Side-chain swaps in a minibinder against a Methanobrevibacter flavodoxin domain-containing protein

Target sequence: MKIAIIYSTSSGITKKAAKILSNKIKAKIQLIPIEKAKTACLLKYDFIILAGSLYHGKVQGTLKRYISRNMGTLMEKPVALFMNCDEKSNTKSHLNKTFSEQLVKSSFISSNFGYEINPDEGNFIDKIKAKKTLSSENIPVLNMDEIDKFANYINNLIDKRIE

Starting binder, 83 residues: MTREERKKLYQKHMHGEFVSYKDKNGKTRYVAKIMLDGKWYRLDFKSEEELKAWEKAFERARDSGDEEAYEEFKRALEEKAAQ

In silico complex, binder last:
Amino acid sequence: MKIAIIYSTSSGITKKAAKILSNKIKAKIQLIPIEKAKTACLLKYDFIILAGSLYHGKVQGTLKRYISRNMGTLMEKPVALFMNCDEKSNTKSHLNKTFSEQLVKSSFISSNFGYEINPDEGNFIDKIKAKKTLSSENIPVLNMDEIDKFANYINNLIDKRIE
Amino acid sequence: MTREERKKLYQKHMHGEFVSYKDKNGKTRYVAKIMLDGKWYRLDFKSEEELKAWEKAFERARDSGDEEAYEEFKRALEEKAAQ
């Protein structure tokens, strides 16, 4: 089974999460930046993991356009989804905002892997917000338990053991 | 293998998403995305009734631990996918 993780990221967190996930899946994984993932690329793989970020309520325009242009193909393939989202509550609503309700409903699994702040990235306002957050009691970190659960689900899905 | 052991095995290796959605032309599509024992199947159905009947048969095969239900579903799946 050929599996691709197609990721959209501006801060590097979704790429980092994709690398961590790929090391936990018992198959060869191709990591593909979304700007390099043309429609013909989707047809090369048996299973698609699509990933993006939702940070301060913003979804990347590149991800939204990719989903819109490729919805027909994505609806016809096995798909799993993850997001890096800084909000811990309302996960389903945030997944729907990131990927659309239609794609979420048709995916085998969708999860929030959490968010990790890079204090050296973003504009001046983003850096102020990051420093304030990093000095707080609630420092956001990647949710390794969710990554493990997602990887275990994919490993069970691709495993051939009934015979 | 006990029925309970068979149920756990089937639940581990049978995954299905049964969905309806409207395509670009406004036509309602009825689709199953099924992974059974590491093999991928995509089915189209003509109606919501057919989709729901297939979903119920899938759940029975996955969740009952009944080997006959599993084998019947697997045969029906392979026949449908060959069309």

The site combined the target's helical residues L74–E76, Q102, K105, S106, Y153 and N156–I158 with strand residues F47 and V79 and loop residues, including M1, K77, P78, S107, F108 and the D159–E163 tail. The binder laid three strands across the surface around F108, while its first helix and a loop met the tail. All structures and binding outcomes here were computed, not measured. Each mutant was built from and compared with the parent, meaning the best design so far.

Mutant 1. With M35F + D37E, predicted binding to the target got better. In the binder's second strand, M35 had touched the target's M1, F108 and L157; phenylalanine kept these and also reached F47 and P78, as might suit a broad ring in a hydrophobic patch. In the following loop, E37 still touched the target's I162 but gave up aspartate's contact with K160, its backbone hydrogen bonds to R161 and I162, and its proximity to the like-charged E163. The swaps came together, so neither could be credited from this result. The double mutant became the parent.

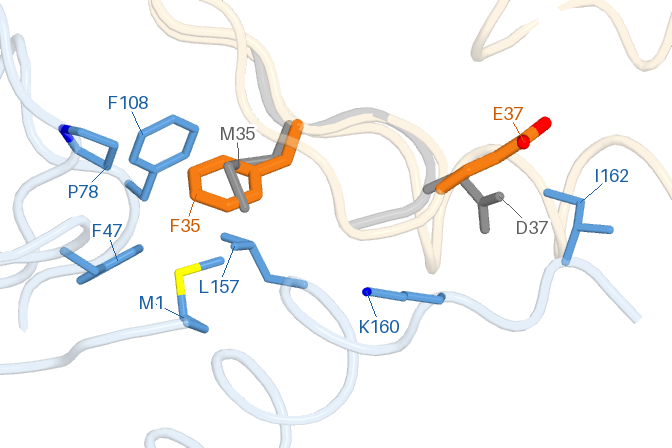
M35F + D37E beside target M1, F47, P78, F108, L157, K160 and I162, with old side chains gray, new ones orange and target residues blue. These views use one predicted model apiece and draw its polar contacts as dashes; the text counts only contacts that most of the models share.

Mutant 2. Under G38S, modelled binding was essentially unaffected. The binder's loop glycine had only grazed the target, whereas serine hydrogen-bonded to the backbone of target L157 and D159 and touched K160. Meanwhile, the binder's first helix lost contacts with N156, D159 and I162, which may have offset the gain. G38 was retained.

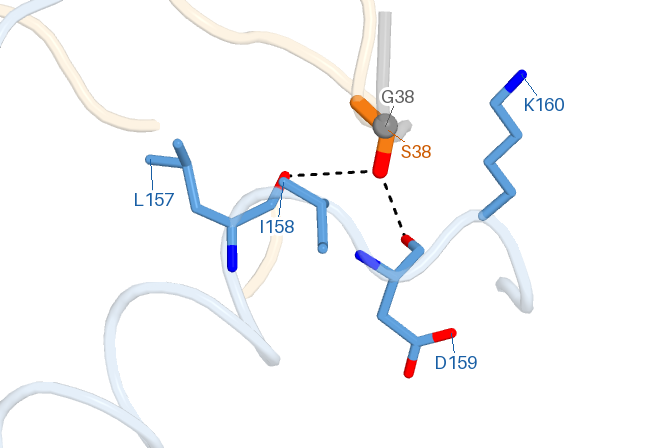
G38S beside target L157, I158, D159 and K160.

Mutant 3. After W40F, the binder was predicted to bind much more tightly. In the parent, this third-strand tryptophan had rested only against the target's P78; phenylalanine lay against K77, P78 and F108. The smaller ring probably fitted better alongside the binder's F35, restoring contacts that tryptophan had made in the starting design. This mutant became the parent.

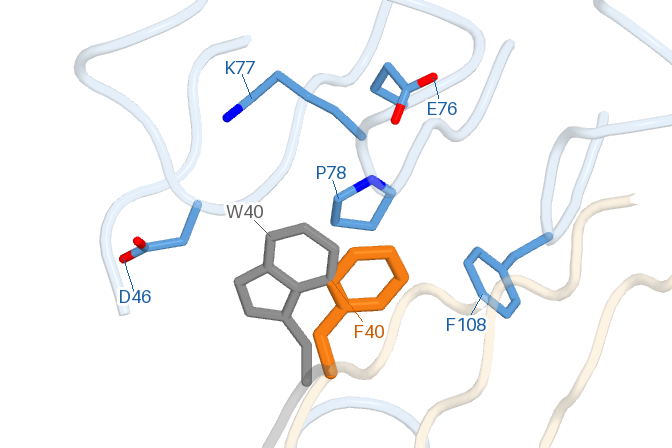
W40F beside target E76, K77, P78 and F108.

Mutant 4. When it came to E37Q, predicted binding stayed about where it was. The binder's glutamate had leaned on the target's I162, while the neutral glutamine merely brushed the tail. Binder K33 gained a backbone hydrogen bond to target S106, but binder H13 lost one to R161. The charge at position 37 appeared to matter little, and the parent was kept.

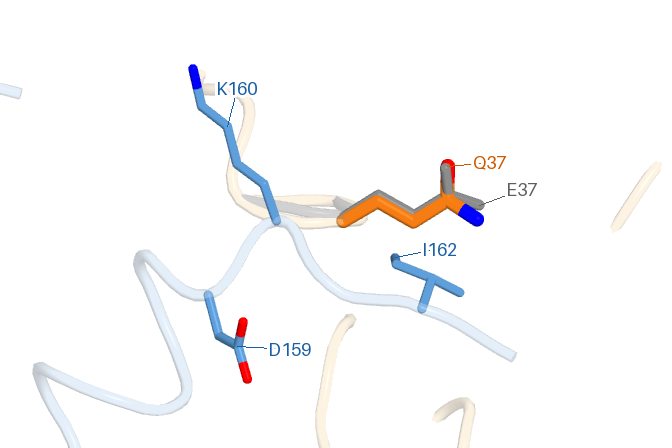
E37Q beside target D159, K160 and I162.

Mutant 5. Under E17R, computed binding was better. Glutamate in the binder's first strand had lain against the target's S106, S107 and F108. Arginine preserved that packing and added hydrogen bonds to the backbone of S107 and F108 and to Y153. Its long, positively charged side chain plausibly suited the oxygen atoms there better than an acid did, although the new bonds and the reversed charge could not be separated here. The swap was carried into the new parent.

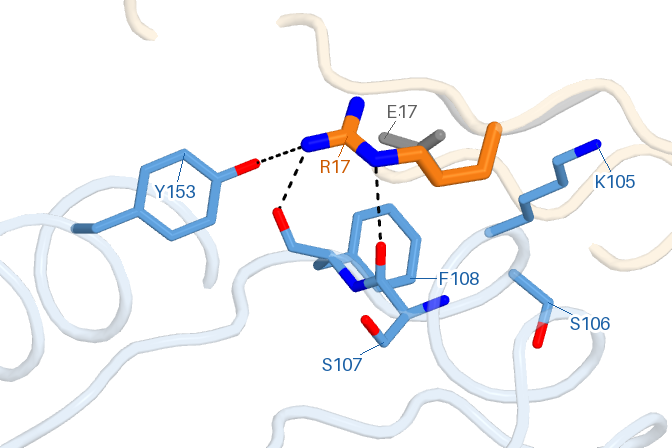
E17R beside target S106, S107, F108 and Y153.

Mutant 6. After E71R, the binder was expected to bind much as before. Neither side chain at this position in its third helix made lasting contact with the target. A positive charge placed away from the interface thus brought no evident benefit, and the swap was dropped.

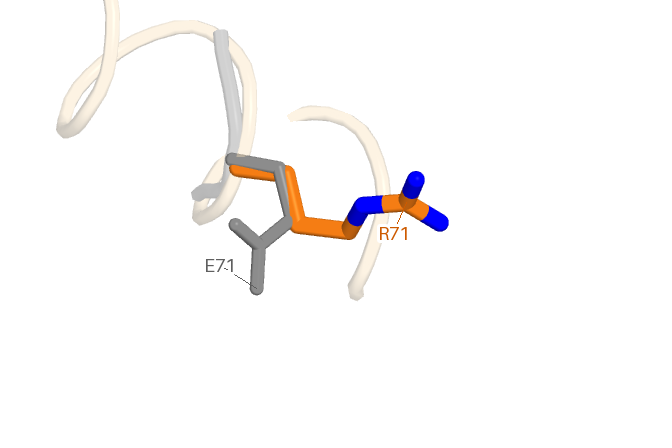
E71R, with no target residue close enough to be drawn.

Mutant 7. As for H13L, modelled binding hardly moved. Histidine in the binder's first helix had touched the target's D159 and I162 and hydrogen-bonded to the backbone of R161. Leucine, which has no polar group for such a bond, only skimmed R161. New hydrogen bonds from binder K12 and H15 to target N156 may have compensated. H13 stayed.

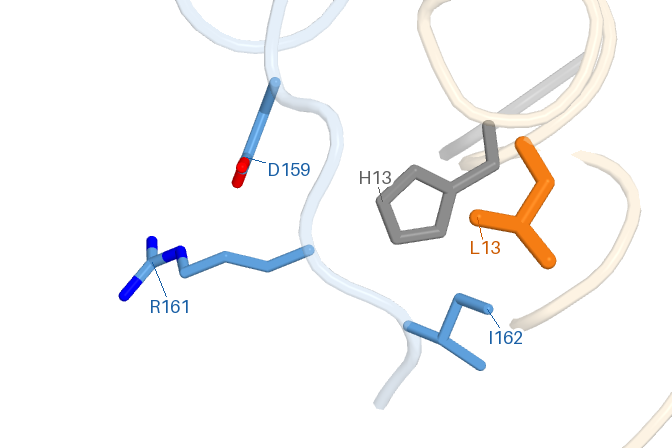
H13L beside target D159, R161 and I162.

Mutant 8. Under E37D, predicted binding was about the same. Restoring the binder's original aspartate recovered the contact with target K160 and the backbone hydrogen bonds to R161 and I162, while binder H13 lost its bond to R161. This neutral reversal pointed to M35F as the likelier source of the gain in mutant 1, though the parent had changed since then. E37 was kept.

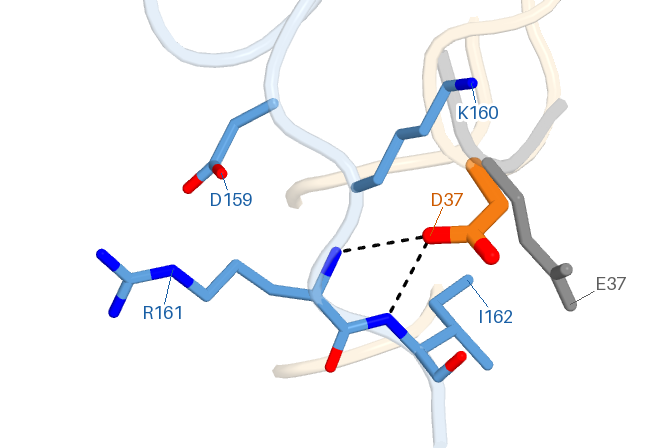
E37D beside target D159, K160, R161 and I162.

Mutant 9. After I34L, the model had the binder holding on about as before. Both isomers, in the binder's second strand, made only glancing contact with the target's F108. Neighbouring side chains in a strand point to opposite faces, so this one probably faced away from the patch occupied by binder F35. The parent was unchanged.

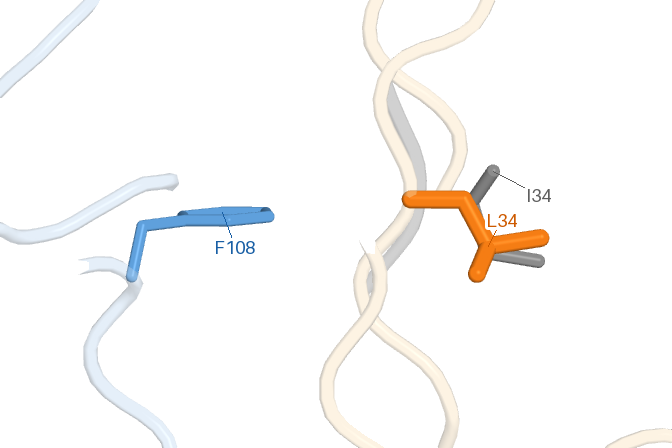
I34L beside target F108.

Mutant 10. When it came to R17H, predicted binding got worse. Histidine still touched the target's S107 and F108 and bonded to the S107 backbone, but it lost arginine's contact with S106 and the hydrogen bonds to F108 and Y153. A shorter, mostly uncharged side chain seemed a poorer match for this stretch. The binder kept R17.

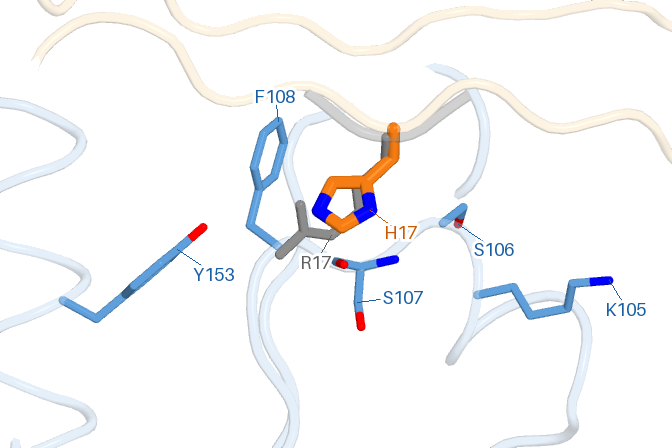
R17H beside target S106, S107, F108 and Y153.

Mutant 11. Under R17K, computed binding was largely unaffected. Lysine lay along the target's S106, S107 and F108 but made none of arginine's hydrogen bonds, so those bonds appeared dispensable. Glutamate had touched the same residues yet fared worse than arginine, suggesting that positive charge on a long side chain was what counted, even without a salt bridge. R17 remained in the parent.

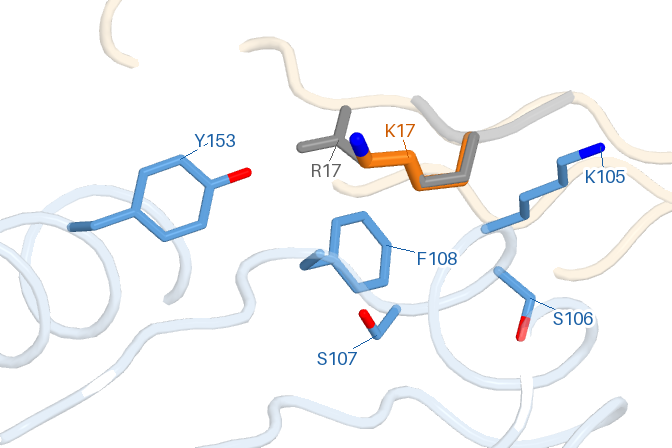
R17K beside target S106, S107, F108 and Y153.

Mutant 12. After F35A, the binder was predicted to bind roughly as before. Alanine retained contact with the target's F108 and L157 but could not reach F47 or P78. The binder's F40 left target K77 and picked up M1, F47 and L157, apparently covering for the missing ring. The two positions seemed to share the job of filling this patch. F35 was retained.

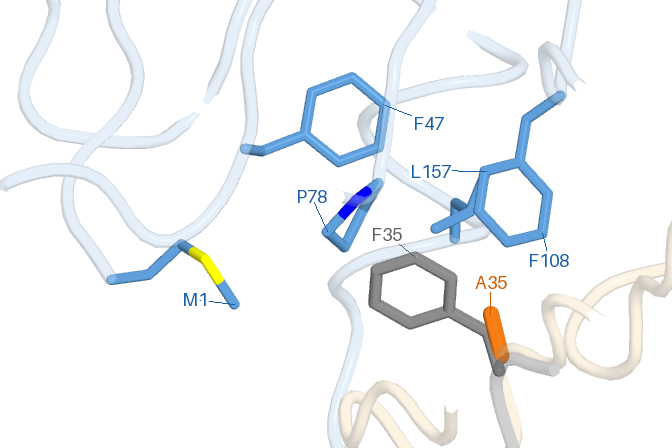
F35A beside target M1, F47, P78, F108 and L157.

Mutant 13. With F35Y, modelled binding stayed near the parent's level. Tyrosine met the same target residues as the binder's phenylalanine: F47, P78, F108 and L157. Its hydroxyl was tolerated but formed no hydrogen bond to the target, and the swap was not carried forward.

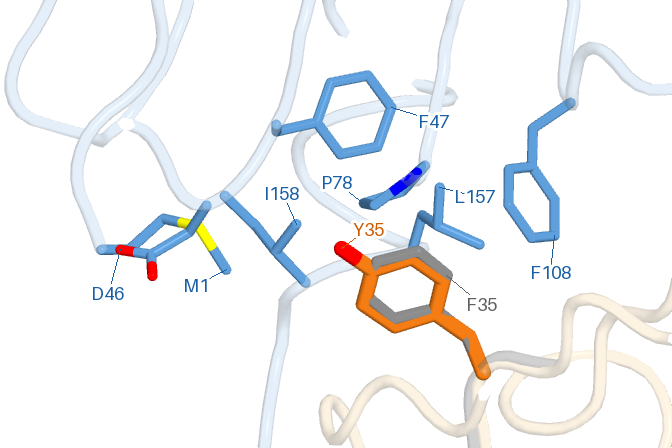
F35Y beside target F47, P78, F108 and L157.

Mutant 14. Under R17D, predicted binding was far worse. Aspartate touched only the target's F108, losing S106, S107 and all of arginine's hydrogen bonds, and the binder's nearby V19 also came away from S106. Being both short and negative, aspartate lacked both properties that arginine and lysine shared, which probably explained the size of the loss. The parent stood.

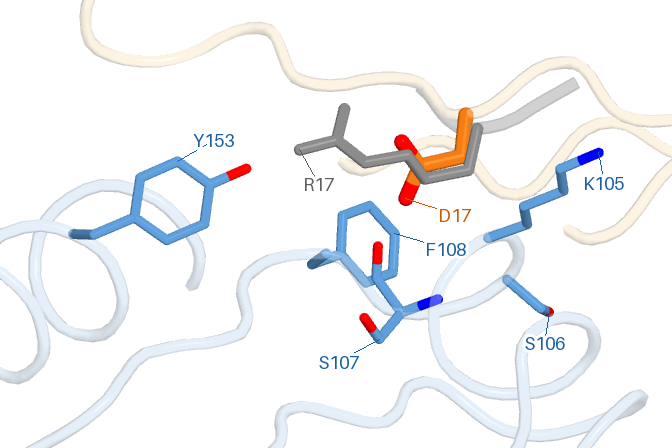
R17D beside target S106, S107, F108 and Y153.

Mutant 15. After G38N, the binder was expected to bind about as well as before. Unlike the loop glycine, asparagine hydrogen-bonded to the backbone of target N156 and L157 and touched D159. Binder K12 and H15 also gained bonds to N156, but the first helix lost contacts with D159, R161 and I162. As with serine, contacts seemed to be traded for one another, and G38 stayed.

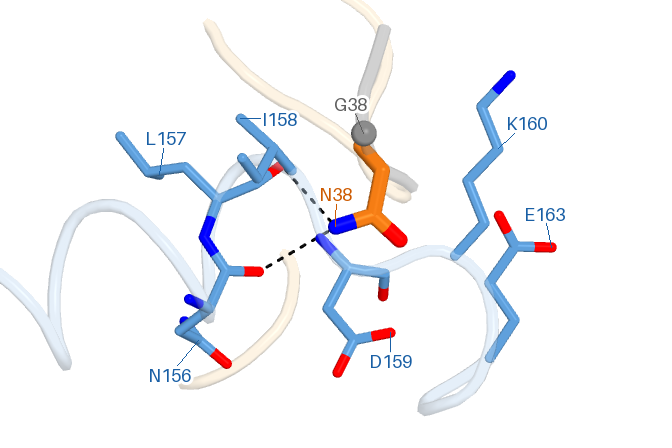
G38N beside target N156, L157, D159 and K160.

The best design overall was mutant 5, carrying E17R + M35F + D37E + W40F. Its interface was modelled with confidence, and its predicted binding was far better than that of the starting binder.

Final sequence: MTREERKKLYQKHMHGRFVSYKDKNGKTRYVAKIFLEGKFYRLDFKSEEELKAWEKAFERARDSGDEEAYEEFKRALEEKAAQ

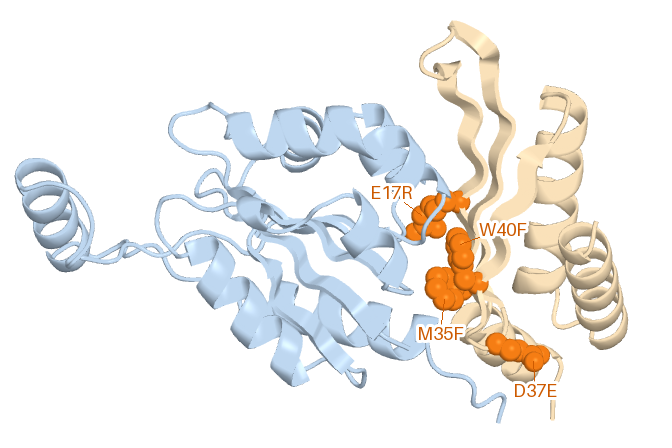
The final complex, with the target pale blue, the binder pale orange and side chains that differ from the start shown as orange spheres.

The predictions favored hydrophobic cover for the target's F47, P78, F108 and L157, supplied by binder positions 35 and 40. Phenylalanine was much preferred to tryptophan at 40, at least beside F35; with F40 present, position 35 also accepted tyrosine or alanine. Against the target's S106–F108 stretch, they favored a long, positive side chain at binder position 17, either arginine or lysine.

Other binder residues contributed to the modelled interface but were never swapped: H15 bonded to target Y153, K33 bonded to the backbone of L74, M75 and K77, and R42 formed a salt bridge with E76. Swaps at binder positions 13, 37 and 38 rearranged contacts around the target's tail without predicted gain, and those at 34 and 71 did little. The choices the predictions disfavored were the bulky tryptophan at 40 and histidine or an acid at 17, above all aspartate.